Scientist: The target is deaminated glutathione amidase from Actinomycetes.
Target sequence: MSLPVAVAQFAAGLDKQENLKFVSEGIKAAADRGARLVVTPEFGMYHDPAKESEDTSYPEPLDGPWLSSVREVVRDAGVHAVVGFAERLPEESRAANTVVAIAPDGSFSALYRKVHLYDAFGYRESDTVVPAEITDPATFELDGFTFGIQTCYDIRFPESSRRLVDGGADALLVPAAWAAGPVKEEHWLTLLKARAIENTSYLLAAGQTGPHCTGQSVILDPMGVVLAGAGEAPGTAVADLDPARIQSVRGRNPALENRRFRVVPT
Starting minibinder sequence: GRRERRRAYEAELAYLWALQYYYWYKYLEYAGKLDEYEPREPTPEEKKIAKEYFRKYDAAFKEYYKVLREMRASQ

In silico complex, binder last:
Amino acid sequence: MSLPVAVAQFAAGLDKQENLKFVSEGIKAAADRGARLVVTPEFGMYHDPAKESEDTSYPEPLDGPWLSSVREVVRDAGVHAVVGFAERLPEESRAANTVVAIAPDGSFSALYRKVHLYDAFGYRESDTVVPAEITDPATFELDGFTFGIQTCYDIRFPESSRRLVDGGADALLVPAAWAAGPVKEEHWLTLLKARAIENTSYLLAAGQTGPHCTGQSVILDPMGVVLAGAGEAPGTAVADLDPARIQSVRGRNPALENRRFRVVPT
Amino acid sequence: GRRERRRAYEAELAYLWALQYYYWYKYLEYAGKLDEYEPREPTPEEKKIAKEYFRKYDAAFKEYYKVLREMRASQ
């Protein structure tokens, strides 16, 4: 049976309460369109890509007020939601770049802390974020699908997506704040399609919008076909995932079975 | 009518979208951040101009979402 899913995109700013409205609107819009799962962007709670603010107090723990409010929105809407925020860690001055999957009852079904930090193209994420230890793949199940979480810059590393598939994922989730800039939008779409194609998996990518980030949130099928896209502006896109499509594609191209290498962490 | 009202909202959103990009890139210019690989230190006068453009960007950003919500509520 098919599973309706959504990606929501917006631009998060320096005001947690305004950002809560953006996340809430995305979750509710997805629910209104019949989606059972919605992916929202990386850093949905607070985002300062220009480093305009000197505020270093914005990270919150997992039980903090911002995420608690999101969990209530999820319960009210009755959908699974994937949400990103800057997590305060004990005994650490830098935040974790954290994504949680929240089940309709408000419980966490998965948690991922970003492994590959964006220290590239003149930017240093590691100034404010600590890279996570490599642990088991962050996955959760819904209606017979297994979803795996990776974040933004992680998609430049094919082994990141592959680890999720080795952990059982048949759909890849990519919350992001993908920086705008020369050729970077092309990289976003190219890499997303590559990850879906090479892993014969669905892919749901939710990026922040411009002018800081590229937008172009998309839902891809296991052949890399765009099922839905949100374009440049804030909004949502919805598509159906079909397990028969995965079976058909993998029957014609059993690429995962044909592998001759494995991936190990350093 | 309803169709004309929707077109008016869409035109305003397009205008505010363009303003966000314009003010954002003017901010980057005066903040010395336009070239990611060769940033420069702005003068005190340039810092003042950059802050004014950031304020204009932020106002356009906020107005965009206000108008977007109004359009959606009128549907």
Structures and binding outcomes alike come out of computation here; none of them has been measured.
The first mutant is F54W. F54 sits on the binder's second helix and is modelled against the target's E52. Does F54W reduce the binder's affinity for the target?

Colleague: Yes, the predicted affinity drops by a wide margin, so the starting design remains the reference. The model doesn't settle on a placement for W54, so there are no new contacts to read. Tryptophan is bulkier than phenylalanine, and perhaps it isn't easily accommodated in this version of the binder.

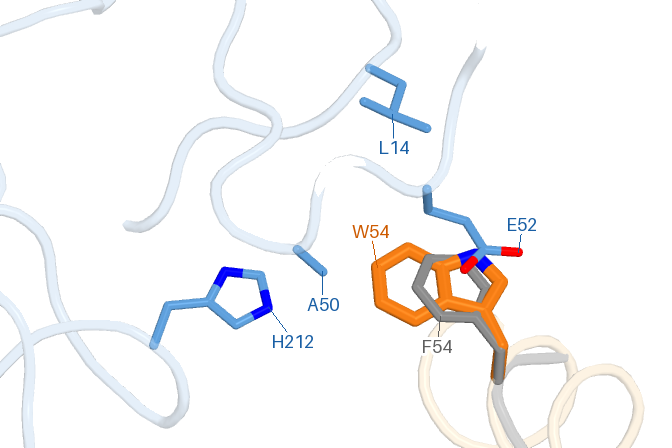
Close-up of F54W laid onto the earlier design's pose, with the old side chain in gray, the new one in orange and the target's L14, A50, E52 and H212 in blue. Dashes in these pictures mark polar contacts in a single prediction; some don't hold up in repeat predictions, and the text doesn't count them.

Scientist: Next is Y65N, also on helix 2. The Y65 side chain hydrogen-bonds to the backbone of the target's A11 and rests against the target's F22 and P234. A basic question, but what does Y65N do to affinity for the target?

Colleague: It raises it, according to the prediction, and Y65N is carried into the reference. Yet N65 keeps only the contact with the target's F22, losing the hydrogen bond and the touch on P234. The listed contacts don't explain the gain; a smaller polar side chain may simply fit better here.

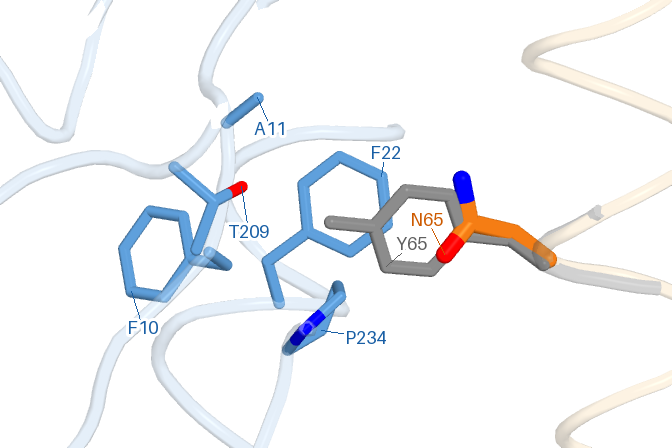
Close-up of Y65N, with the target's F10, A11, F22, T209 and P234.

Scientist: Then a double mutant on helix 1, W17T/Y21F. W17 covers the target's G210, E232, A233 and P234, while Y21 lies on the target's G210 and P211. Does W17T/Y21F leave binding intact?

Colleague: No, it is predicted to impair binding severely, and the reference stays put. Neither new side chain gets a reliable placement. Threonine is far smaller than tryptophan, so lost surface at 17 is a plausible cause, but the pair can't tell us how much each substitution contributes.

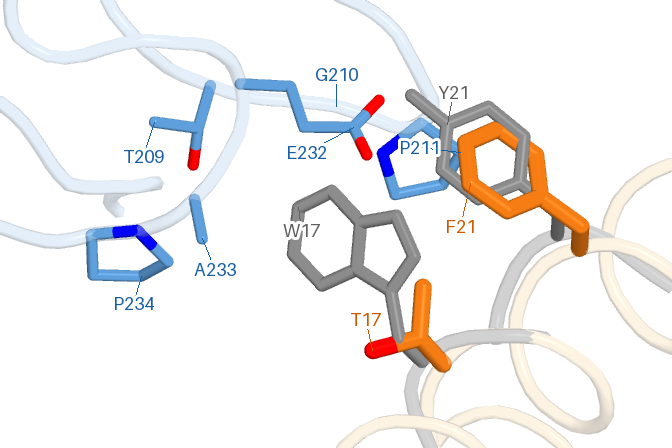
Close-up of W17T/Y21F laid onto the earlier design's pose, with the target's T209, G210, P211, E232, A233 and P234.

Scientist: F54W returns, this time with D58Q. F54 still touches the target's E52, and D58, one helical turn further on, has no lasting contact. Does F54W/D58Q loosen the binder's hold on the target?

Colleague: No, the hold is predicted to become firmer, and both substitutions join Y65N in the reference. W54 now lies against the target's P49, A50 and E52, while Q58 just grazes the target's L14. The larger aromatic surface of tryptophan probably helps. Why it works here and not earlier is open: both D58Q and the earlier Y65N separate the two mutants.

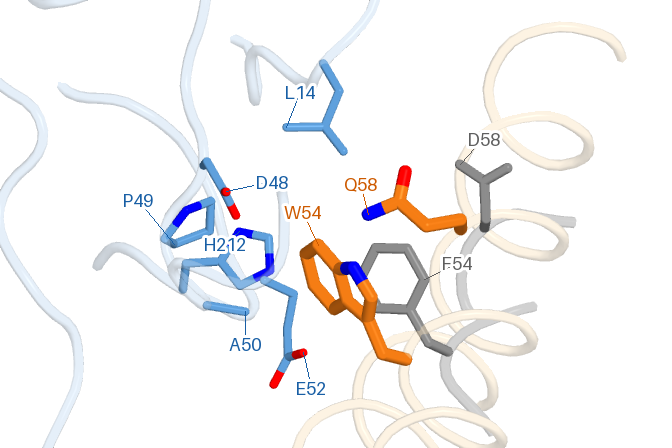
Close-up of F54W/D58Q, with the target's L14, D48, P49, A50, E52 and H212.

Scientist: R2K is near the start of helix 1, where R2 has no steady contact with the target. Does R2K reduce the binder's affinity?

Colleague: No, the predicted affinity stays about where it was, and the reference is unchanged. K2 makes no steady contact either. The swap keeps the positive charge at a spot away from the interface, which likely accounts for the indifference.

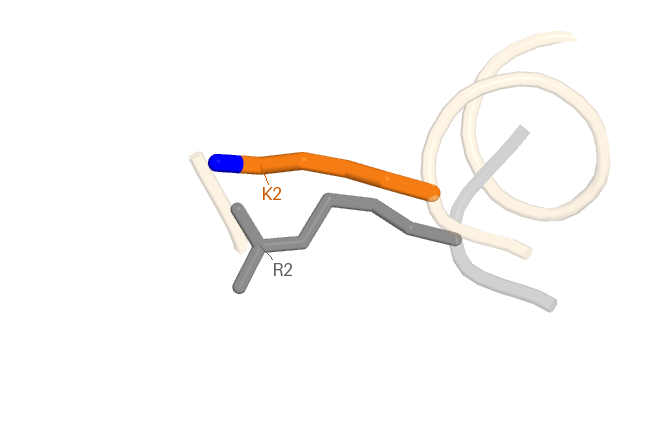
Close-up of R2K, where no target residue is close enough to be drawn.

Scientist: Now Y21D/W54F. Y21 lies on the target's G210 and P211, and W54 on the target's P49, A50 and E52. The second substitution restores the starting residue at 54. What does the pair do to affinity?

Colleague: It reduces it, by the model's reckoning, so neither substitution is kept. D21 only brushes the target's P211, and F54 still meets A50 and E52 but not P49. Both side chains are smaller than those they replace, so lost contact is a likely reason, though the shares can't be separated.

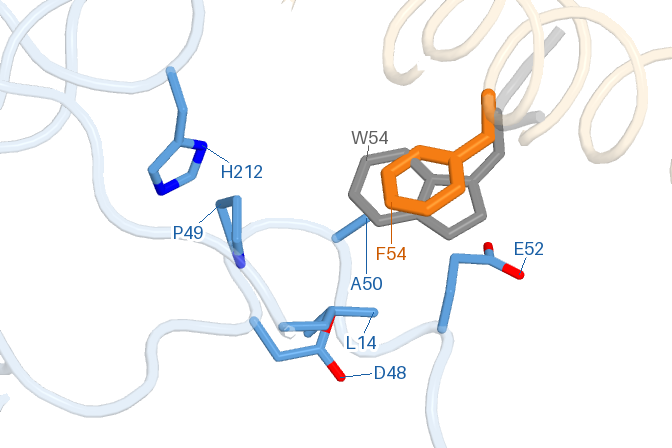
Close-up of W54F, with the target's L14, D48, P49, A50, E52 and H212.

Scientist: K33D is in the loop between the helices. The K33 side chain hydrogen-bonds to the backbone of the target's A50. Does K33D leave binding intact?

Colleague: Yes, predicted binding is essentially untouched, and the reference keeps K33. D33 has no steady contact with the target, so that hydrogen bond is lost. Elsewhere, the binder's Y57 gains one to the target's H212, which may make up for it.

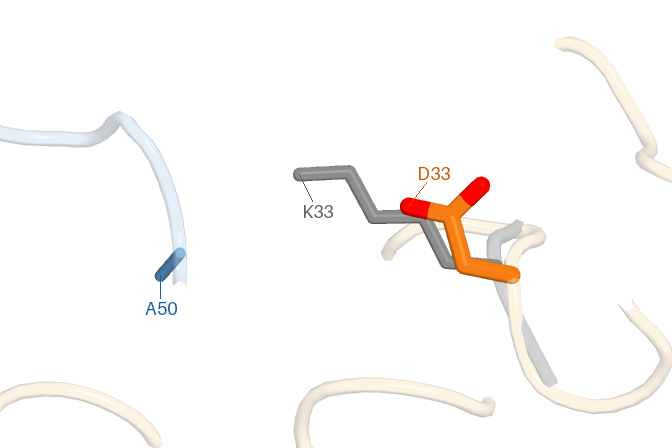
Close-up of K33D, with the target's A50.

Scientist: F61L is on helix 2. F61 is nestled against the target's A11, G13 and F22. Does F61L weaken the binder's grip?

Colleague: Yes, the grip is predicted to weaken greatly, and F61 stays. L61 makes only glancing contact with A11 and G13 and none with F22. Other contacts go too: the hydrogen bonds from Y27 to the backbone of the target's A50 and from R72 to the backbone of P234, and W54's touch on P49. Leucine lacks the aromatic ring, which is probably what this spot misses.

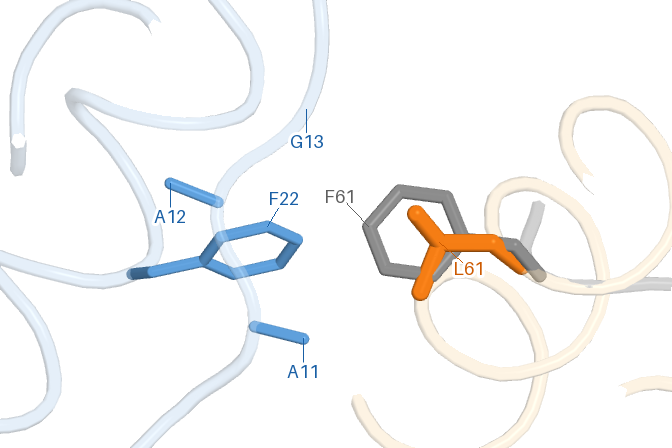
Close-up of F61L, with the target's A11, A12, G13 and F22.

Scientist: The same position changes again in F61V/N65D. F61 has the contacts just described, and N65 rests on the target's F22. Does this double mutant reduce affinity for the target?

Colleague: Yes, and the predicted loss is large, so the reference stands. Neither V61 nor D65 is placed with any confidence. Valine is small and has no ring, while aspartate adds a negative charge; either could hurt, and the pair doesn't say which does.

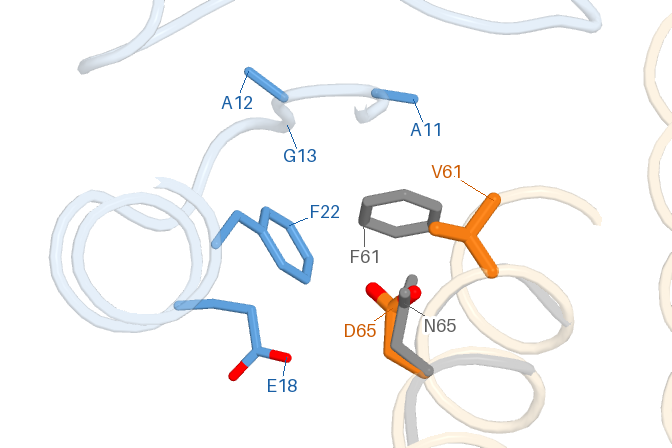
Close-up of F61V/N65D laid onto the earlier design's pose, with the target's A11, A12, G13, E18 and F22.

Scientist: Y21S/F61Q replaces two aromatics at once: Y21, on the target's G210 and P211, and F61, on the target's A11, G13 and F22. What happens to affinity?

Colleague: The prediction leaves it about the same, and the reference isn't replaced. S21 still touches P211, and the Q61 side chain hydrogen-bonds to the backbone of G210. Around them, W17 trades P234 for P211, W24 loses P211, and Y57 gains hydrogen bonds to H212 and its backbone. Those new polar contacts may offset the lost aromatic surface.

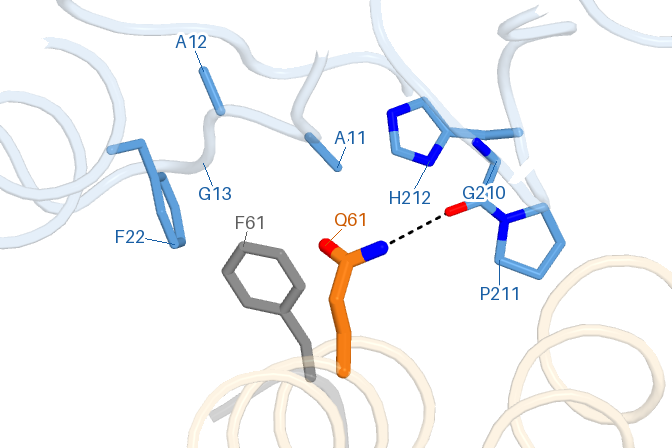
Close-up of F61Q, with the target's A11, A12, G13, F22, G210, P211 and H212.

Scientist: F61W puts a larger aromatic where F61 meets the target's A11, G13 and F22. Does it leave binding intact?

Colleague: Yes, predicted binding is practically unchanged, and F61 remains in the reference. W61 keeps G13 and F22, adds E18, and its side chain hydrogen-bonds to the backbone of A11. An aromatic ring is retained, which probably explains why the site tolerates the change, but the extra contacts bring no predicted gain.

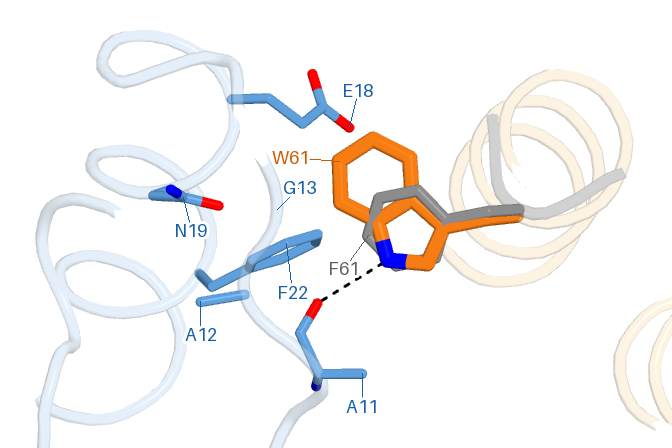
Close-up of F61W, with the target's A11, A12, G13, E18, N19 and F22.

Scientist: W17R tests position 17 by itself. In the current reference, W17 covers the target's E232, A233 and P234. Does W17R reduce how well the binder holds onto the target?

Colleague: Yes, the hold is predicted to be reduced, and W17 stays. That comes despite a salt bridge between R17 and E232 and a side-chain hydrogen bond to E232's backbone. R17 no longer covers P234, and R72 loses its hydrogen bond to that residue's backbone. Tryptophan's broad aromatic surface seems to be worth more here than the added charge pairing.

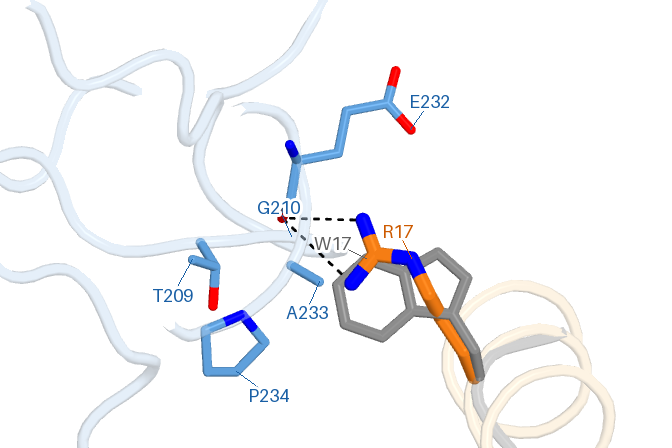
Close-up of W17R, with the target's T209, G210, E232, A233 and P234.

Scientist: E36N is in the loop. E36 forms a salt bridge with the target's K184 and touches the target's F121. Does E36N reduce the binder's affinity?

Colleague: No, the predicted affinity is about the same, so E36 is retained. N36 is uncharged, so the salt bridge disappears, and the side chain leans on the target's G122 instead. That salt bridge apparently contributes little to the predicted binding.

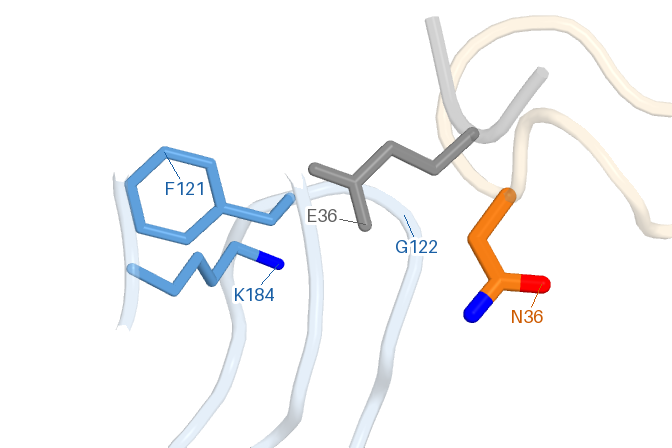
Close-up of E36N, with the target's F121, G122 and K184.

Scientist: W24N/R69K changes both helices. W24 lies against the target's P49, A50, P211 and H212. R69 forms salt bridges with the target's E18 and E25 and packs along K21 and E25, despite K21's like charge. What does the pair do to affinity?

Colleague: It lowers it sharply in the prediction, and the reference is unchanged. Neither new side chain has a dependable placement. Asparagine can't replace the large aromatic surface of W24, a likely part of the problem, but R69K is also present and the blame can't be divided.

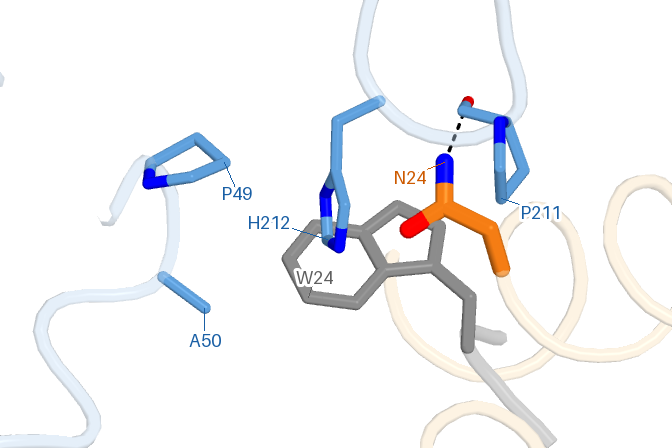
Close-up of W24N, with the target's P49, A50, P211 and H212.

Scientist: Position 61 once more, with F61I. F61 still sits on the target's A11, G13 and F22. Does binding survive intact?

Colleague: No, it is predicted to be badly impaired, and F61 stays. I61 has no steady contact with the target. Y21 also loses G210, and R72 loses its hydrogen bond to the backbone of P234. As with leucine, the missing aromatic ring is the likely reason.

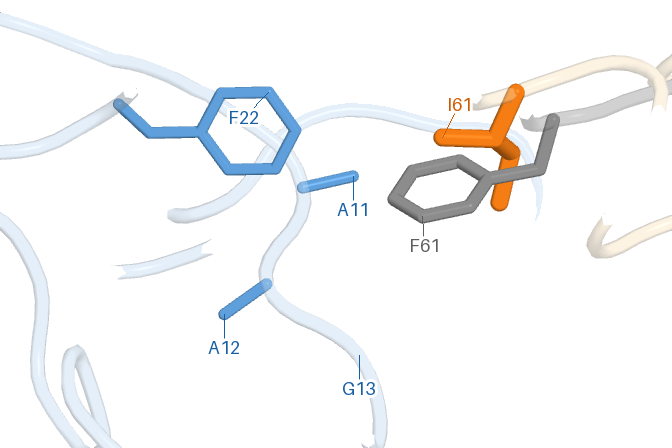
Close-up of F61I, with the target's A11, A12, G13 and F22.

Scientist: Y21D/R69K pairs two substitutions already seen in other company. Y21 lies on the target's G210 and P211, and R69 has its salt bridges with the target's E18 and E25. Does the hold suffer?

Colleague: Yes, a large loss is predicted, and the reference keeps both residues. D21 just skims P211. K69 forms neither salt bridge and is left near the like-charged K21, a plausible source of trouble. W17 also loses P234, while Y57 gains a hydrogen bond to H212. The two substitutions' effects remain entangled.

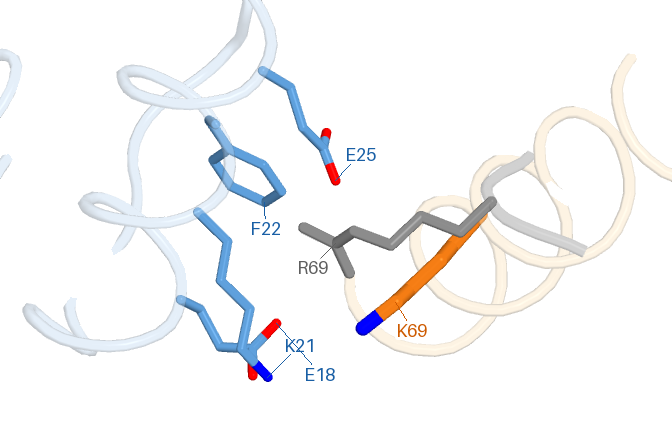
Close-up of R69K, with the target's E18, K21, F22 and E25.

Scientist: N65D/R72P is on helix 2. N65 rests on the target's F22, and the R72 side chain hydrogen-bonds to the backbone of the target's P234. Does this pair reduce affinity?

Colleague: Yes, again by a wide margin in the prediction, so the reference holds. Neither D65 nor P72 is confidently placed. Proline can't make the side-chain hydrogen bond that arginine does, and aspartate brings a negative charge; either may matter, and the pair doesn't isolate them.

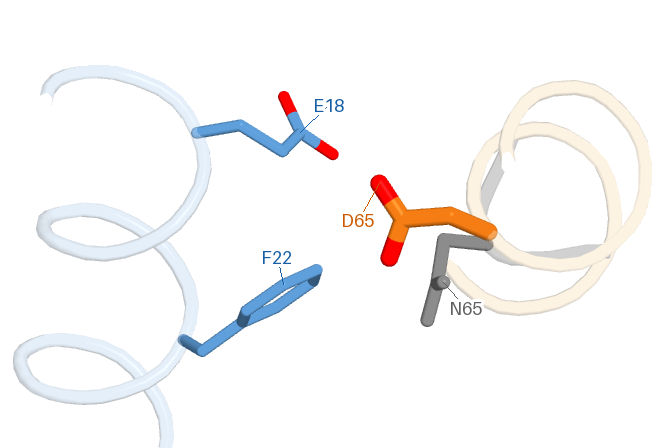
Close-up of N65D laid onto the earlier design's pose, with the target's E18 and F22.

Scientist: Which design comes out best overall?

Colleague: The one carrying Y65N, F54W and D58Q, predicted to bind far better than the starting design.
Final binder sequence: GRRERRRAYEAELAYLWALQYYYWYKYLEYAGKLDEYEPREPTPEEKKIAKEYWRKYQAAFKEYNKVLREMRASQ

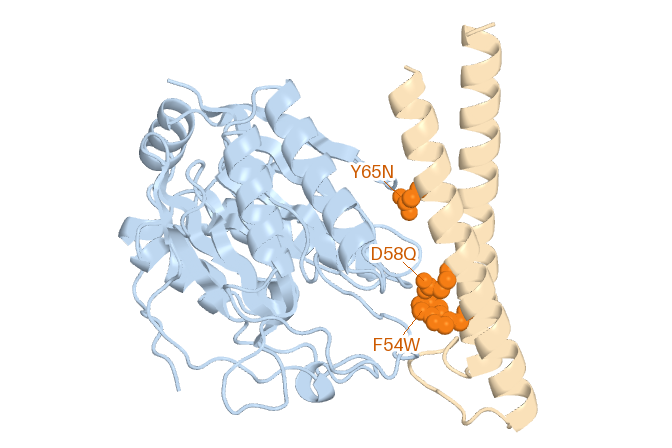
The whole final complex, with the target in pale blue, the binder in pale orange and the side chains that differ from the start as orange spheres.

Scientist: So what does this target want from a binder?

Colleague: The predictions favor broad aromatic surfaces on both helices. At 17, tryptophan over the target's E232, A233 and P234 does better than arginine, even with arginine's salt bridge. W24 covers P49, A50, P211 and H212 and looks worth keeping, though its only replacement came alongside R69K. At 54, tryptophan against P49, A50 and E52 is favored together with Q58, but not in the original background.

Position 61 suits phenylalanine or tryptophan facing A11, G13 and F22. Leucine and isoleucine are best avoided, and valine also fails in a pair. Glutamine holds up, but only tested beside Y21S.

At 65, asparagine is favored over tyrosine; aspartate appears only in losing pairs. The same goes for aspartate at 21, where serine is tolerated alongside F61Q. Arginine at 69 suits the acidic E18 and E25, and lysine there looks risky, though never tested alone. R72's bond to the backbone of P234 is worth preserving, with similar doubt.

The loop is more forgiving: K33D and E36N each cost little or nothing in the predictions, despite losing polar contacts. So the advice is to protect the aromatic surfaces first, and not to count on an added salt bridge to replace one.